The nanobody covers a largely helical surface of the minor tail protein, where acidic side chains lie among hydrophobic ones and a tryptophan ends the sequence shown. All structures and binding effects described here are computed predictions, and none has been measured in an experiment.

Target sequence: MRHILSFIGNPVGLTRPYRYQVVELESLGKVQLWSDWGGDRWDIGHSKEIPVDLSAESVADIMRDFITGVIDSDEYNALLPW

Starting nanobody: QVQLQESGGGLVQAGGSLRLSCAGSGRVESILATAWFRQAPGKEREFVSSILRRHPVTVYRDSVKGRFTIARDNAANAVYLQMNSLKPEDTAVYYCAAKLKGEEEPYWGQGTQVTVSS

Each variant is made from and compared with the reference, the best design so far, which at first is the starting nanobody. Numbering is sequential along each chain. Mutations are always in the binder, and the residues they contact belong to the target.

L32V+L52D changes two leucines: Leu32 in CDR1 rests on Asp74 and Ala78, and Leu52 in CDR2 on Ile71, Glu75 and Leu79. The pair is predicted to be deleterious. The binder docks differently, with Val32 lacking a stable partner and Asp52 meeting Gly45 and hydrogen bonding to His46. A carboxylate probably fits poorly at the original site, between hydrophobic residues and Glu75.

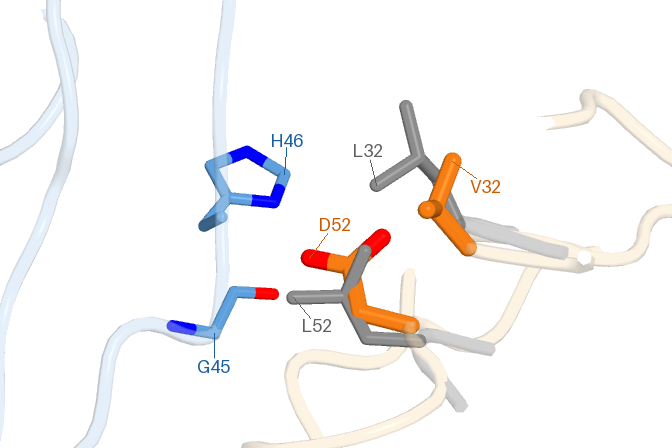
L32V+L52D near target Gly45 and His46, with the old binder overlaid on the new pose; old side chains are gray, new ones orange and target residues blue. Throughout, dashed lines are the polar contacts of just the one model drawn; the discussion ignores those that don't recur across predictions.

In S50W+A97L, the CDR2 serine being replaced only grazes Leu79 and Trp82, while the CDR3 alanine lies against Trp82. The result is a large predicted loss. No reliable binding mode emerges, so crowding of Trp82 by the two larger side chains is only a possible explanation.

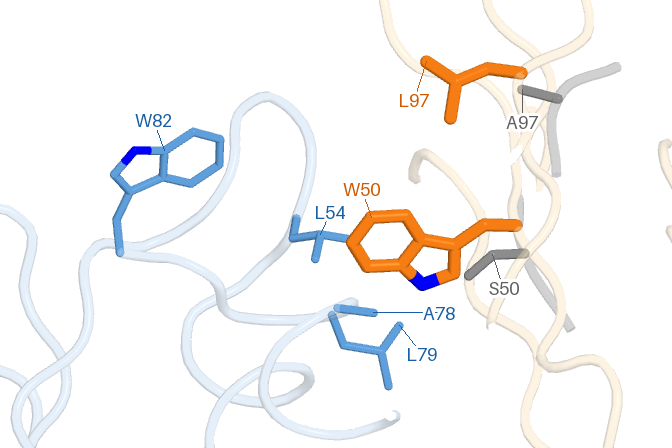
S50W+A97L with target Leu54, Ala78, Leu79 and Trp82.

A33F puts an aromatic ring in CDR1, where alanine lightly brushes Ala78 and Trp82. It is expected to reduce affinity sharply. The binder can no longer be placed with confidence, which suggests that phenylalanine is too big for the space.

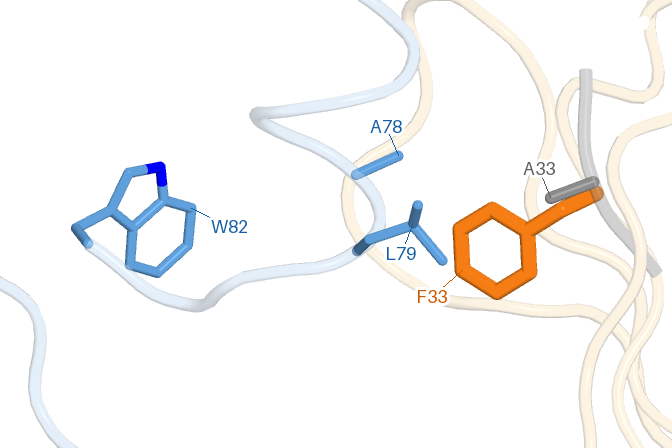
A33F beside target Ala78, Leu79 and Trp82.

K99Q replaces a CDR3 lysine that hydrogen bonds to the backbone of Ala78 and Pro81 and leans on Ala78 and Trp82. It is predicted to be neutral and is not kept. Gln99 retains the packing without those bonds, and binder Lys101 loses its salt bridge to Asp74. New contacts may compensate: binder Ala33 reaches Ala78, binder Phe47 reaches Pro81, and binder Ser50 bonds to the Leu79 backbone.

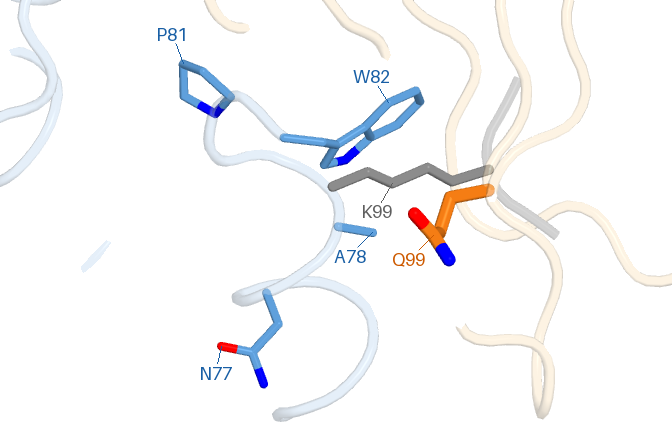
K99Q with target Asn77, Ala78, Pro81 and Trp82.

L52R+V57P alters CDR2 at Leu52, which touches Ile71, Glu75 and Leu79, and at Val57, which skims Asp65, Val70, Ile71 and Leu79. This variant is predicted to diminish binding greatly. There is no dependable complex to inspect, but arginine may be too long, or proline may distort the backbone.

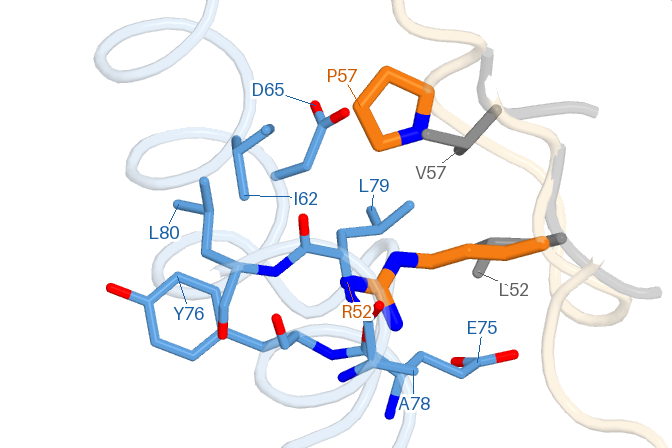
L52R+V57P overlaid on the reference pose, near target Asp65, Glu75 and Leu79.

L52Y+H55K exchanges the same leucine along with His55, which hydrogen bonds to Glu75. The combination is predicted to be strongly deleterious. Placement is again uncertain; excess bulk at position 52 is plausible, though the lysine's effect cannot be separated.

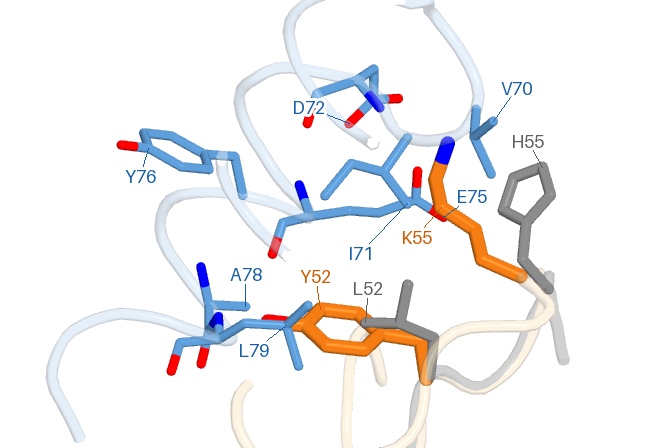
L52Y+H55K overlaid on the reference pose, near target Ile71, Asp72, Glu75 and Leu79.

L52V shortens the side chain facing Ile71, Glu75 and Leu79 by one carbon. It is predicted to boost binding and becomes the reference. Val52 keeps Glu75 and Leu79 but releases Ile71. Binder His55 and Lys65 lose hydrogen bonds to Glu75 and Ser58, respectively, and binder Asp62 stops packing against Ser55. These losses do not explain the gain, although a compact hydrophobic residue may sit more comfortably here.

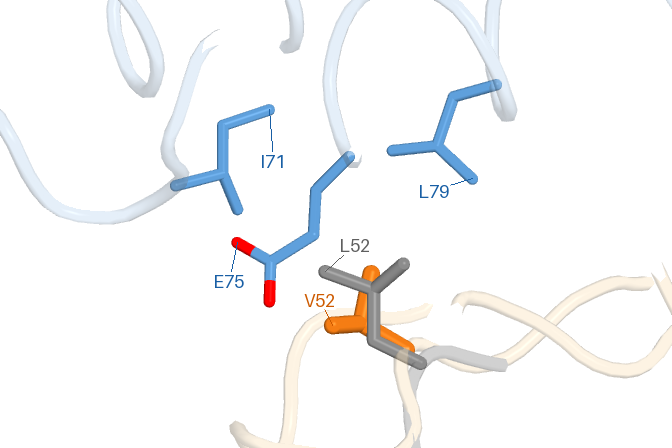
L52V facing target Ile71, Glu75 and Leu79.

K101Y removes the CDR3 lysine that forms a salt bridge with Asp74. Predicted binding is essentially unchanged, so the reference stands. Tyr101 lies against Asp74 and binder His55 regains its bond to Glu75, suggesting that the salt bridge is replaceable.

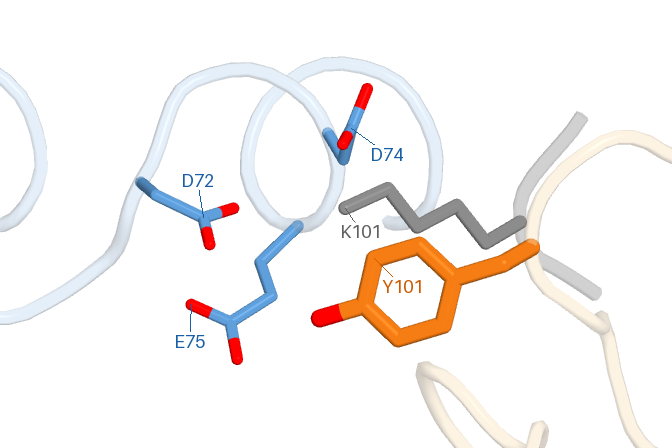
K101Y with target Asp72, Asp74 and Glu75.

V57Y+A97P replaces Val57, now resting on Ile71, and Ala97, which touches Trp82. The pair is expected to enhance affinity, and both mutations are carried forward. Tyr57 hydrogen bonds to Asp65 and spreads across Asp65, Val70, Ile71 and Leu79, while Pro97 maintains the Trp82 contact. A ring tipped with a hydroxyl seems well matched to a hydrophobic patch with an acidic edge, but proline may also contribute.

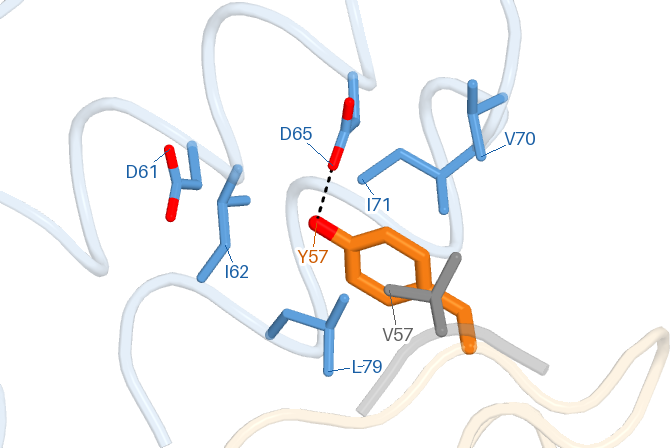
V57Y among target Asp65, Val70, Ile71 and Leu79.

R54H changes a CDR2 arginine that forms salt bridges with both Asp72 and Glu75. A predicted loss follows. His54 scarcely reaches Glu75, and a restored bond from binder His55 to that glutamate does not make up the difference. The acidic pair probably favors a long cation over a short, mostly uncharged ring.

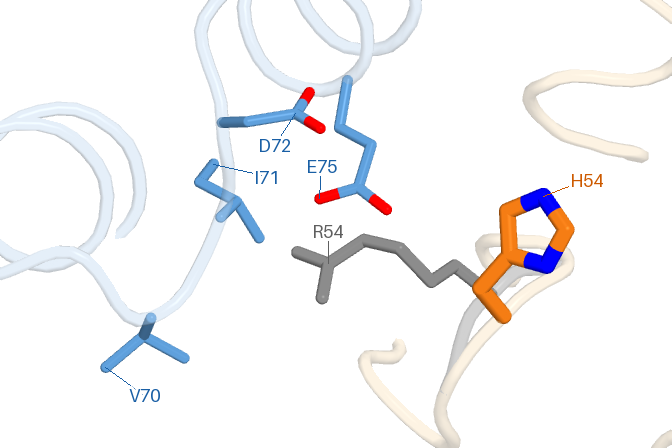
R54H with target Val70, Ile71, Asp72 and Glu75.

A35S+P97H substitutes two residues, in CDR1 and CDR3, that both press against Trp82. It is predicted to diminish binding. Neither new side chain holds a contact, binder Phe37 parts from Trp82, and binder Lys99 loses its bonds to the target backbone. The tryptophan appears to prefer a snug nonpolar pocket.

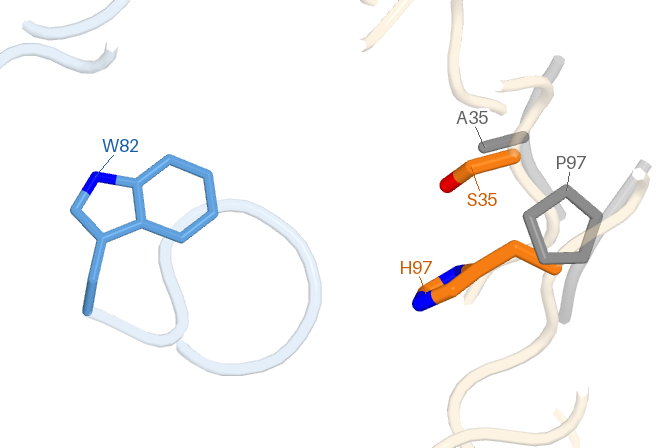
A35S+P97H around target Trp82.

K99R+K101P acts on Lys99, with its contacts to Ala78, Pro81 and Trp82, and on Lys101, which in this reference only just reaches Asp74. Affinity is expected to fall. Arg99 reproduces the lysine's interactions and Pro101 has no lasting partner, so the contacts explain little. Proline might constrain CDR3 unfavorably.

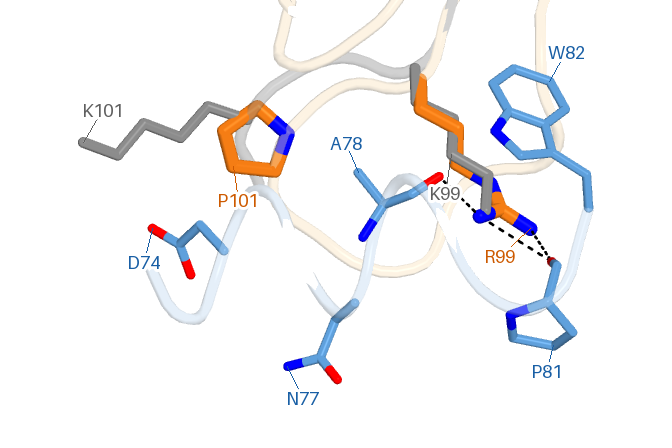
K99R+K101P with target Asp74, Ala78, Pro81 and Trp82.

K99W places an indole where lysine bonds to the backbone of Ala78 and Pro81 and flanks Trp82. The predicted loss is large. Trp99 touches Ala78 and Pro81 without hydrogen bonding, and target Trp82 loses its packing with binder positions 35, 37, 97 and 99. The new ring probably keeps Trp82 out of its pocket.

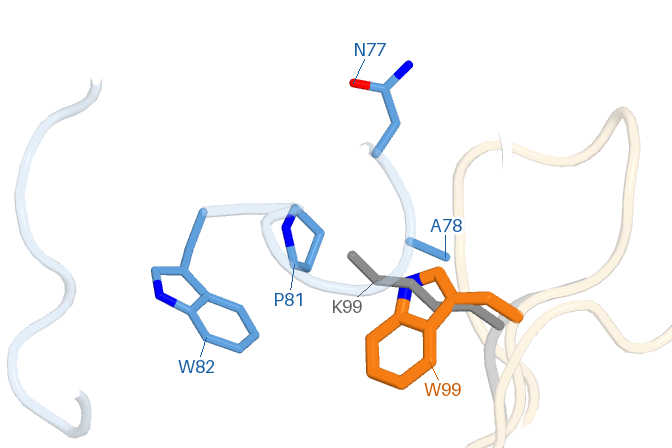
K99W beside target Asn77, Ala78, Pro81 and Trp82.

L32I+S50E changes Leu32, which covers Asp74 and Ala78, and Ser50, now in contact with Trp82. The variant is predicted to be deleterious. Yet contacts grow: Ile32 adds Glu75, and Glu50 meets Leu79 and Trp82, hydrogen bonding to the latter. Burying a negative charge against an acidic target may cost more than these contacts return.

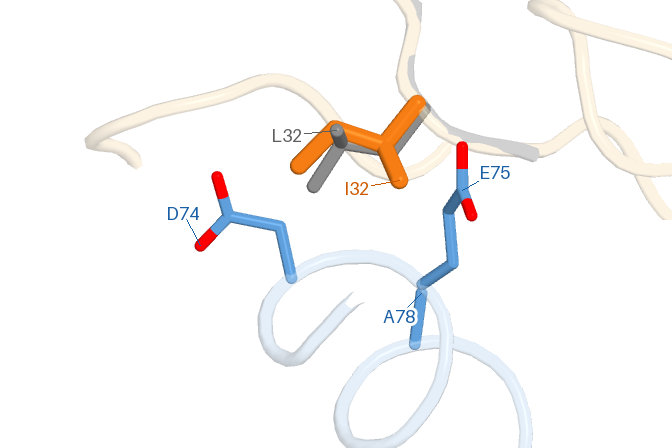
L32I with target Asp74, Glu75 and Ala78.

Y57K+V59D introduces charges in CDR2, where Tyr57 spans Asp65, Val70, Ile71 and Leu79 and Val59 sits on Ile62. It is expected to reduce affinity severely. No trustworthy pose remains, plausibly because neither charged residue suits this largely hydrophobic stretch.

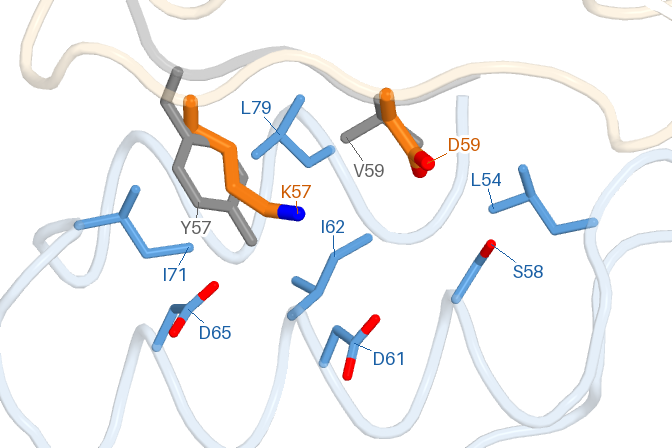
Y57K+V59D overlaid on the reference pose, near target Ile62, Asp65, Ile71 and Leu79.

A33V+H55V replaces Ala33, in marginal contact with Trp82, and His55, which now lies on Val70 and bonds to its backbone. This pair is predicted to be beneficial and is kept. Val33 nestles against Ala78, Leu79 and Trp82, Val55 only brushes Val70 and Ile71, and binder Arg54 adds packing with Glu75. Valine at 33 may fill a gap too small for phenylalanine, although neither valine is tested alone.

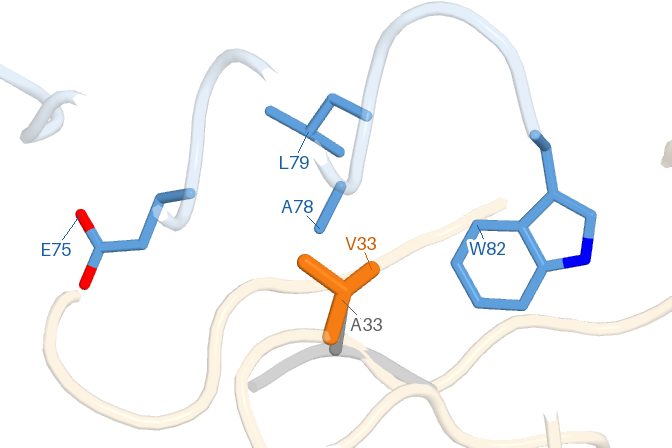
A33V with target Glu75, Ala78, Leu79 and Trp82.

The best design overall is A33V+L52V+H55V+V57Y+A97P, a large predicted gain over the starting nanobody, with a confidently modelled interface.

Final sequence: QVQLQESGGGLVQAGGSLRLSCAGSGRVESILVTAWFRQAPGKEREFVSSIVRRVPYTVYRDSVKGRFTIARDNAANAVYLQMNSLKPEDTAVYYCPAKLKGEEEPYWGQGTQVTVSS

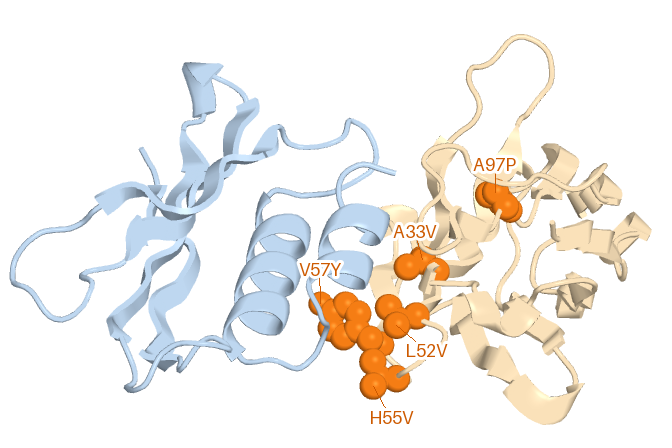
The whole final complex, with the target pale blue, the binder pale orange and side chains that differ from the start as orange spheres.

The predictions favor a binder that encloses target Trp82 in a close nonpolar pocket, built here from Val33, Ala35, Phe37 and Pro97. Binder Lys99 borders it and bonds to the target backbone, with glutamine a tolerated alternative. Along the neighboring surface, the favored binder residues are leucine at 32, a compact valine at 52, tyrosine at 57 and a hydrophobic residue at 59. Arginine at 54 suits target Asp72 and Glu75, whereas the charge at 101 appears dispensable. Framework Phe47 and Arg61 of the binder hold target Asp53, though neither is varied.

The predictions disfavor large rings at 33 and 99 and the loss of Arg54. On the weaker evidence of paired mutations, they also disfavor bulky or acidic residues at 50 and 52, polar residues at 35 and 97, and charges at 57 and 59.